The starting design was an antibody Fv set against a NUDIX domain-containing protein from a Nanoarchaeota archaeon.

Target sequence, possibly a single domain: MNELVKMKELAGCRIEKDGKTLLLHRIKHNYWELPGGKIDLGETPIQAAIRETKEETGCDVKIIEELKPIIYEFLGKTVKSHQFKARIINGEPRVTEPDVFDDIKYVDIKKEKDIAPNLKVKIK

Starting design: VH: EVQLVESGGGLVQPDGSLRLSCAVSGYPNINEMNLNWIRQTPGKGLEWVASVYSGDRKYYNPSVKGRITISRDGSKNTFYLQMNSLRAEDTAVYYCAKTPDDILLSFFDVWGQGTLVTVSS VL: DIQLTQSPSSLSASVGDRVTITCRASKSVFDPFFDGLNWYQQKPGRAPKLLIYAADNLYSGVPSRFSGSGSGTHFTLTISSLQPEDFATYYCQQDYSAPDTFGQGTKVEIK

Co-folded model of the target and the binder:
Amino acid sequence: MNELVKMKELAGCRIEKDGKTLLLHRIKHNYWELPGGKIDLGETPIQAAIRETKEETGCDVKIIEELKPIIYEFLGKTVKSHQFKARIINGEPRVTEPDVFDDIKYVDIKKEKDIAPNLKVKIK
Amino acid sequence: EVQLVESGGGLVQPDGSLRLSCAVSGYPNINEMNLNWIRQTPGKGLEWVASVYSGDRKYYNPSVKGRITISRDGSKNTFYLQMNSLRAEDTAVYYCAKTPDDILLSFFDVWGQGTLVTVSS
Amino acid sequence: DIQLTQSPSSLSASVGDRVTITCRASKSVFDPFFDGLNWYQQKPGRAPKLLIYAADNLYSGVPSRFSGSGSGTHFTLTISSLQPEDFATYYCQQDYSAPDTFGQGTKVEIK
């Protein structure tokens, strides 16, 4: 019962170019994911998405549209993923945390099999 | 069931070279397998050495970078660790280990029994 | 590198005892989806054996007396009722960032 009210919440940015999405590749879990992460105490999902994108890619972004949150199960836990369409307004995407990520690029999500669970769920 | 068997350990001189082998059975295509070398010494305990993932992405512990390379030979179902410029601190039991096929999991679920490498002067 | 510190380094216990081992990480090991913290058992002369993955998930074939808990930087392995075959050394390991790192180990000995 209490586990349903302890839903994990994440926030991330969808930054698209020519039908492809900007993703980071995680070394240890061998998959591609959105720039994003955990929402800090006192932070809105939008604030978290912008902060994590800056921390992970070095880019400042402008939020264009809030997408419907994605709710899914992973390892027996419920996760709510807040996703925002965004545009880069400053910086060039780069790997800022090389111990965690080893690649960053625009990926065709429809062709890539090694993508995070919150990218496999259809959005609108 | 997947089984991993290491071989090629032994006594080697400082600055010497040694190639360890990990024979893999019970898996269809070793080139798609996530494989690792982990070593263990009384002084440093368990230490990750190197990993190869699907897509042939290879990662090395900075402590051994430049002296160690890993490779897979699908025709022989064998995963290799080539060690060069060996030092006393490389003395350890070397384990071959598997990471699950699941792209989100990278724990070590199957281990070999290990092979001892001793570097002595 | 993420350092993992286990506590205690060793302990003596009797069959039937509840045993608790802690692992503290120098940085959070929370992947956006789970905590990248695993627990292994090792007996002398043998390779480590996986017990718990992603902080609290019991690996297939592992007895239910083993459980894991914790998040972020603080993690616990619990053996609810120690059995003769559980006298071994236990290691935590993080798979959040490269290089993977292990705790220094906790030796559980017969009292």

All structures and outcomes here were computed, and none was confirmed by experiment. Numbering is sequential along each chain; binder residues carry VH or VL, and unprefixed residues are the target's.

The Fv gathered around the stretch from His25 to Tyr31. VL Asp31, VL Asp100 and VL Asp56 formed salt bridges with Arg26, Lys28 and Lys77 respectively, and VH Arg57 formed one with Asp102. VH Leu104 and VL Phe33 covered a hydrophobic patch containing Tyr31, Phe74 and Pro117.

Trial 1 combined VH p.Tyr53Leu and VL p.Phe30Tyr. The original tyrosine had hydrogen-bonded to Lys28 and touched Asn30, while the phenylalanine lay against Lys8 and Lys38. The pair was predicted to be tolerated, with no real gain, and was not kept. Both replacements preserved the packing, and the lost Lys28 bond appeared dispensable.

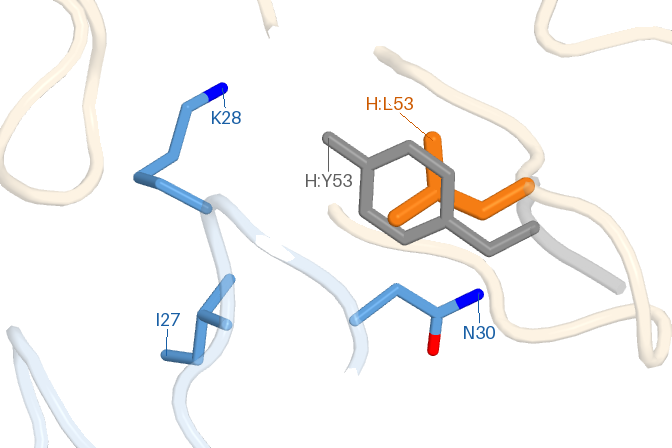
VH p.Tyr53Leu beside Ile27, Lys28 and Asn30, with the old side chain gray, the new one orange and target residues blue. Here and below, any dashes link polar atoms that lie close in one sampled model; the description keeps to bonds found in a majority of the models.

Trial 2 made VL p.Asp56Thr and VL p.Tyr96Met, replacing the partners of Lys77 and Val100. It was predicted to be severely damaging relative to the start. No reliable pose emerged, so contacts could not explain the result, although threonine could not have kept the salt bridge.

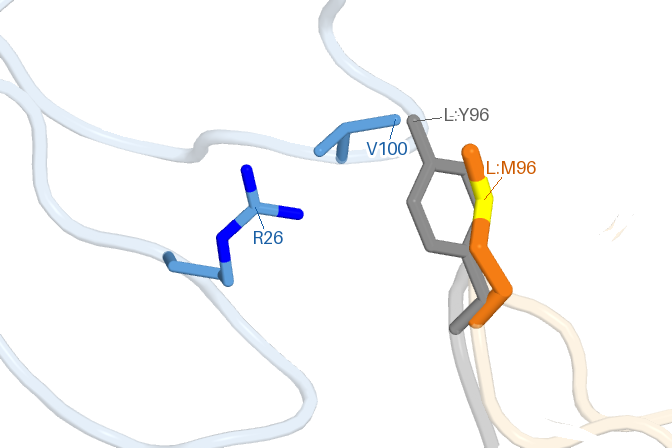
VL p.Tyr96Met with Arg26 and Val100.

Trial 3 joined VH p.Tyr53Asp, at the Lys28 and Asn30 contact, with VL p.Ser97Arg, where serine had touched Asp99. These swaps were also predicted to be highly damaging. The Fv could not be placed with confidence, leaving the cause unresolved; putting opposite charges near Lys28 and Asp99 was evidently not enough.

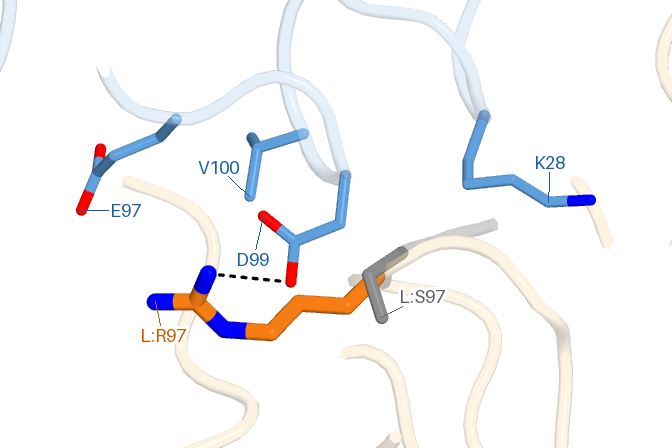
VL p.Ser97Arg with Lys28, Glu97, Asp99 and Val100.

Trial 4 repeated VH p.Tyr53Leu, beside Lys28 and Asn30, with VL p.Asp95Leu, whose aspartate had hydrogen-bonded to His29. Against the start, this was predicted to be damaging. VH Leu53 still touched Asn30, while VL Leu95 rested on Lys28 without the His29 bonds. Given trial 1, the lost aspartate was the likelier cause.

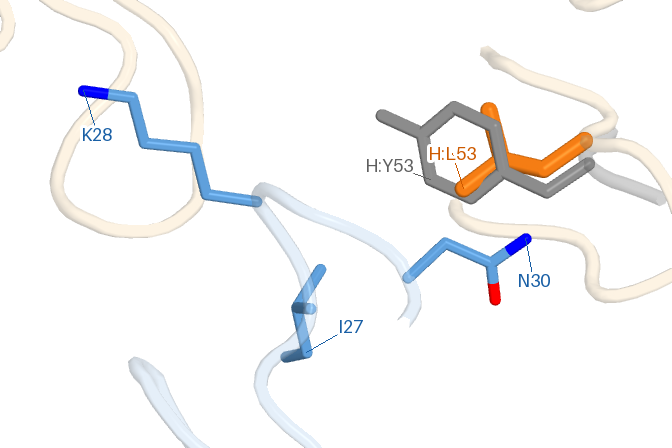
VH p.Tyr53Leu with Ile27, Lys28 and Asn30.

Trial 5 introduced VH p.Tyr59Lys and VL p.Phe34Gln. The tyrosine had touched Ile27 and hydrogen-bonded to Asp102; the phenylalanine had met His29, Phe74 and Leu75. The combination was predicted to be tolerated, leaving the start as the best design so far. Lysine bridged to Asp102 and glutamine retained Phe74 and Leu75, but a Lys28 hydrogen bond and the Arg26 bridge disappeared elsewhere. Gains and losses may have cancelled.

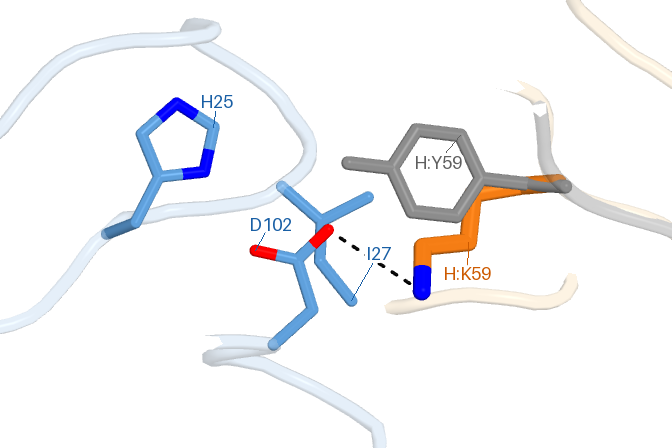
VH p.Tyr59Lys with His25, Ile27 and Asp102.

Trial 6 paired VH p.Ile103Pro, where isoleucine had touched Tyr31 and Asp114, with VL p.Phe34Ala, removing the ring beside His29, Phe74 and Leu75. This was predicted to be strongly advantageous, and both swaps were carried forward. Proline stayed against Tyr31 and gained a backbone hydrogen bond to His29, alanine gained one to Lys28, and VH Leu105 reached Phe74, although the Arg26 bridge was lost. A stiffer loop and a smaller side chain may have let the backbones settle closer, but neither swap was tested alone.

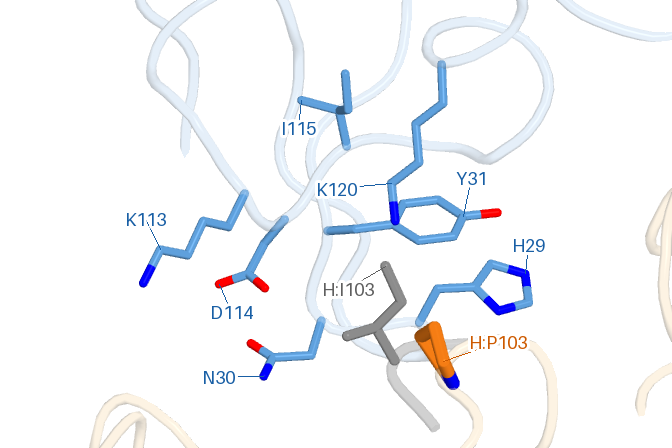
VH p.Ile103Pro with His29, Asn30, Tyr31 and Asp114.

Trial 7 applied VH p.Leu105Asn and VL p.Asp95Ile to that design, in which the leucine touched Phe74 and the aspartate now bridged to Lys28. The result was predicted to be damaging. Asparagine found no lasting contact and isoleucine only grazed Lys28, so lost hydrophobic packing, lost charge pairing or both probably mattered.

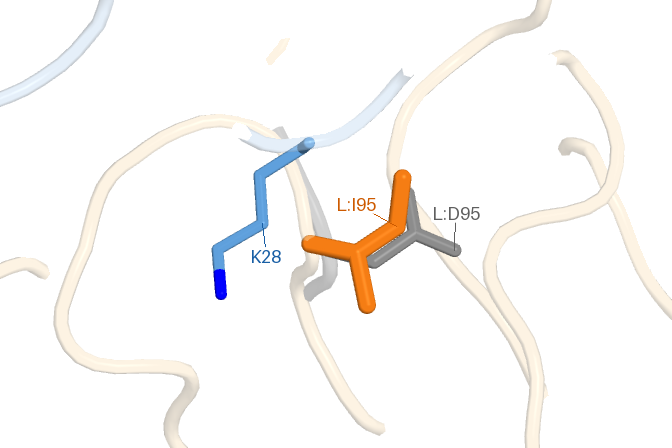
VL p.Asp95Ile with Lys28.

Trial 8 made VH p.Leu104Arg and VL p.Tyr96Asp. The leucine had covered Tyr31, Phe74 and Pro117, and the tyrosine Val100. Predicted to be advantageous, the pair entered the best design so far. Arginine kept Phe74 and Pro117, plausibly through its aliphatic stem, while aspartate merely brushed Lys28 and VL Asp1 came near the like-charged Asp99. These contacts did not explain the gain.

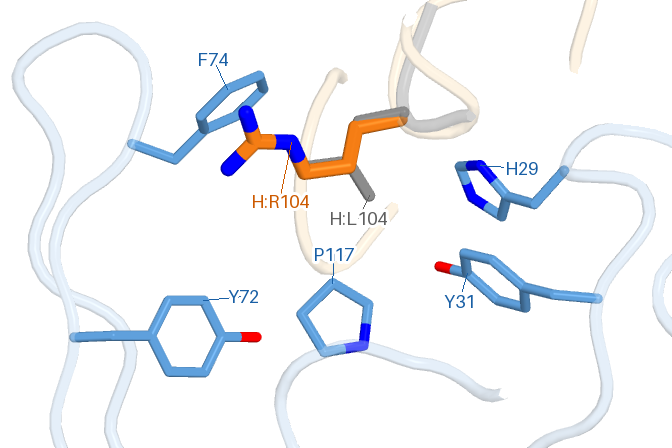
VH p.Leu104Arg with His29, Tyr31, Tyr72, Phe74 and Pro117.

Trial 9 combined VH p.Arg57Ser and VL p.Asp95His. The arginine had hydrogen-bonded to His25 and bridged to Asp102, and the aspartate had bridged to Lys28. The change was predicted to be severely damaging. Serine scarcely reached Asn30, and histidine simply leaned on Lys28. Losing two charge pairs probably outweighed a new one between VL Asp96 and Lys28.

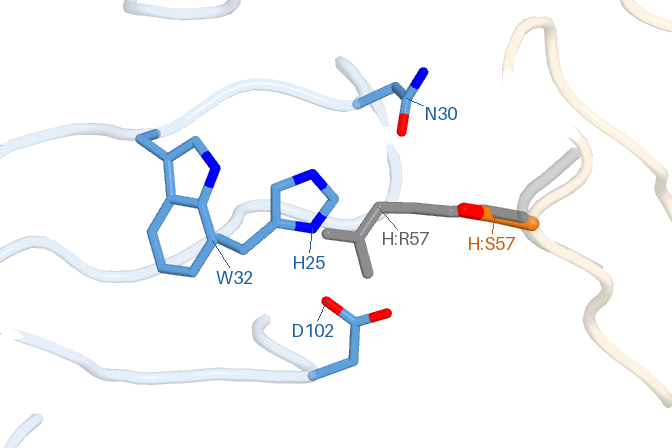
VH p.Arg57Ser with His25, Asn30, Trp32 and Asp102.

Trial 10 brought together VH p.Asp102Val, at a residue that had skimmed Phe74, and VL p.Asp95Leu, at the Lys28 bridge. It too was predicted to be highly damaging. Valine made no stable contact and leucine hardly met Lys28. VH Pro103 also lost its His29 bond and VH Leu105 left Phe74, suggesting that a shift in their loop compounded the missing bridge.

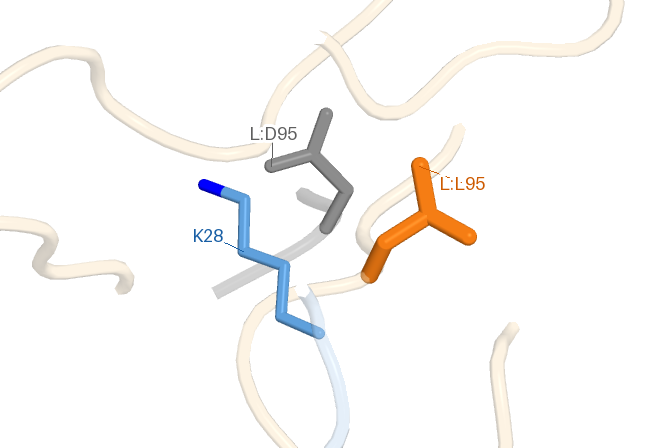
VL p.Asp95Leu with Lys28.

Trial 11 made VH p.Tyr53His and VH p.Asp102Tyr, where the old residues had touched Asn30 and, faintly, Phe74. The effect was predicted to be strongly damaging. Histidine only brushed Ile27 and Asn30, and tyrosine found no steady partner. VH Arg104 gained hydrogen bonds, but VH Ser54, VH Arg57 and VH Pro103 lost theirs. VH Asp102 may have supported the loop's shape, though it was never changed alone.

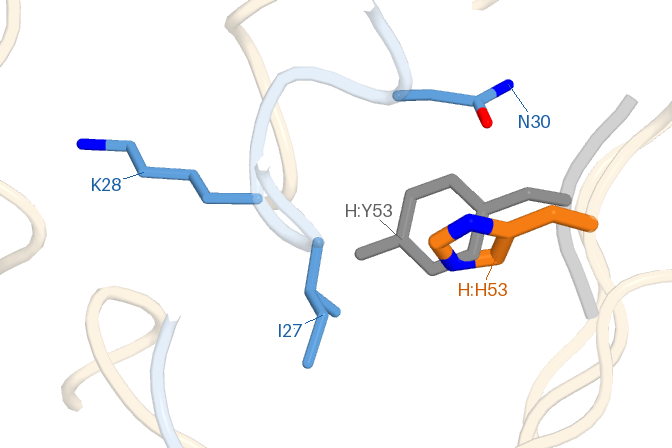
VH p.Tyr53His with Ile27, Lys28 and Asn30.

Trial 12 paired VH p.Tyr53Pro with VL p.Asn57Tyr, at residues resting on Asn30 and Leu75 respectively. Compared with the trial 8 design, it was predicted to be damaging. Both contacts survived, and the new tyrosine added hydrogen bonds to the backbone of Leu75 and Gly76. Contacts therefore did not account for the decline; proline may have strained its loop.

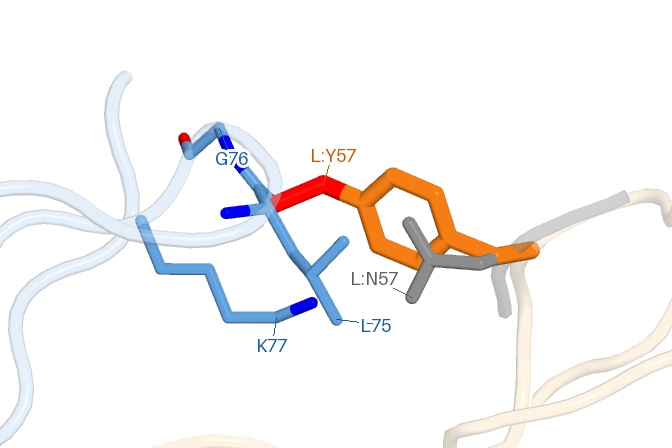
VL p.Asn57Tyr with Leu75, Gly76 and Lys77.

Trial 13 introduced VH p.Arg57Val and VH p.Tyr59Leu. Both old residues had engaged Asp102, with arginine also on His25 and tyrosine on Ile27. The swaps were predicted to be severely damaging. No trustworthy pose resulted, but neither aliphatic side chain could have hydrogen-bonded to Asp102, a plausible cause.

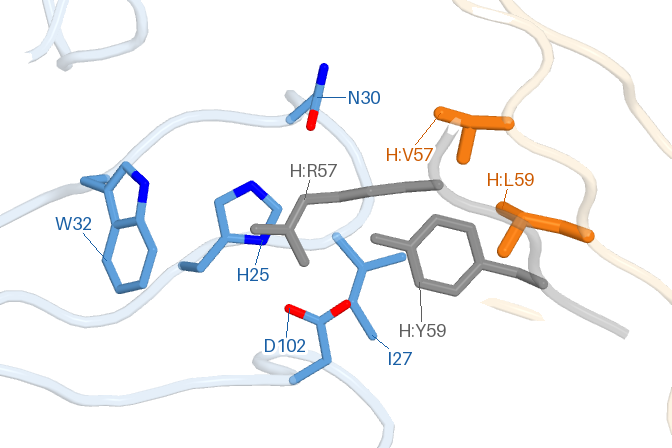
VH p.Tyr59Leu and VH p.Arg57Val with His25, Ile27, Asn30, Trp32 and Asp102.

Trial 14 combined VL p.Phe30Trp with the reversion VL p.Asp96Tyr. The phenylalanine had lain against Lys8, Leu10 and Lys38, and the aspartate had grazed Lys28. This was predicted to be advantageous, and both swaps were kept. Tryptophan lay against Lys8 and Lys38, and tyrosine regained Val100. Lys28 exchanged its contacts with VL Asp31 and VL Ala34 for VH Tyr53 and VL Asp100. A broader ring against the lysines, the restored packing or both may have helped.

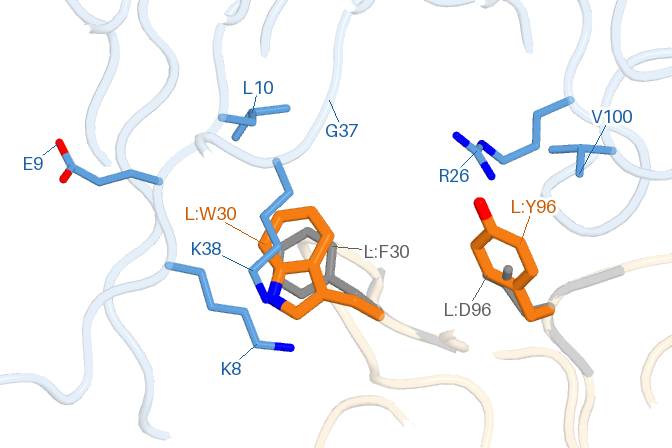
VL p.Phe30Trp and VL p.Asp96Tyr with Lys8, Leu10, Arg26, Lys38 and Val100.

That design was the best overall, predicted to be far better than the start and to have a confidently modelled interface. It carried VH p.Ile103Pro, VH p.Leu104Arg, VL p.Phe30Trp and VL p.Phe34Ala.

Final design: VH: EVQLVESGGGLVQPDGSLRLSCAVSGYPNINEMNLNWIRQTPGKGLEWVASVYSGDRKYYNPSVKGRITISRDGSKNTFYLQMNSLRAEDTAVYYCAKTPDDPRLSFFDVWGQGTLVTVSS VL: DIQLTQSPSSLSASVGDRVTITCRASKSVWDPFADGLNWYQQKPGRAPKLLIYAADNLYSGVPSRFSGSGSGTHFTLTISSLQPEDFATYYCQQDYSAPDTFGQGTKVEIK

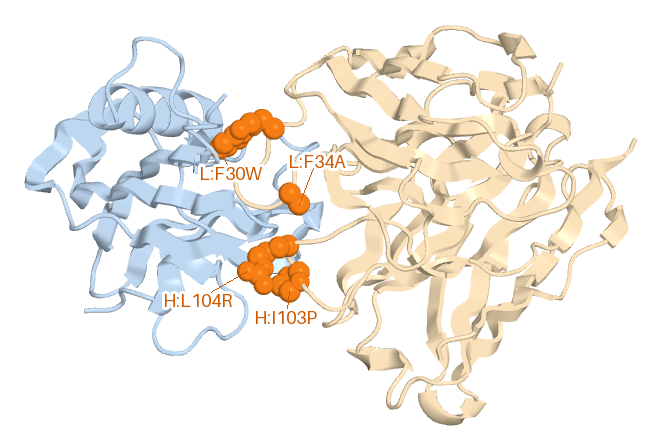
The whole final complex, with the target pale blue, the binder pale orange and side chains that differ from the start as orange spheres.

The predictions favored a binder that surrounded His25 to Tyr31 with hydrogen bonds and complementary charges. That meant arginine at VH 57 and a donor such as tyrosine or lysine at VH 59 for the target's Asp102, with aspartates at VL 100 and VL 56 for Lys28 and Lys77. They favored proline at VH 103 together with alanine at VL 34, and nonpolar surface from VH Arg104, VH Leu105 and VL Phe33 over the Phe74 patch. Aromatics suited VL 30, against Lys8 and Lys38, and VL 96, against Val100, while VH 53 accepted tyrosine or leucine.

The predictions disfavored stripping Asp102 of its partners, shortening VH Leu105 to asparagine, or putting aspartate, histidine or proline at VH 53. Every trial replacing VL Asp95 or VH Asp102 also fared worse, although neither was among the final design's main contacts. Because all swaps came in pairs, each single-position preference remained an inference.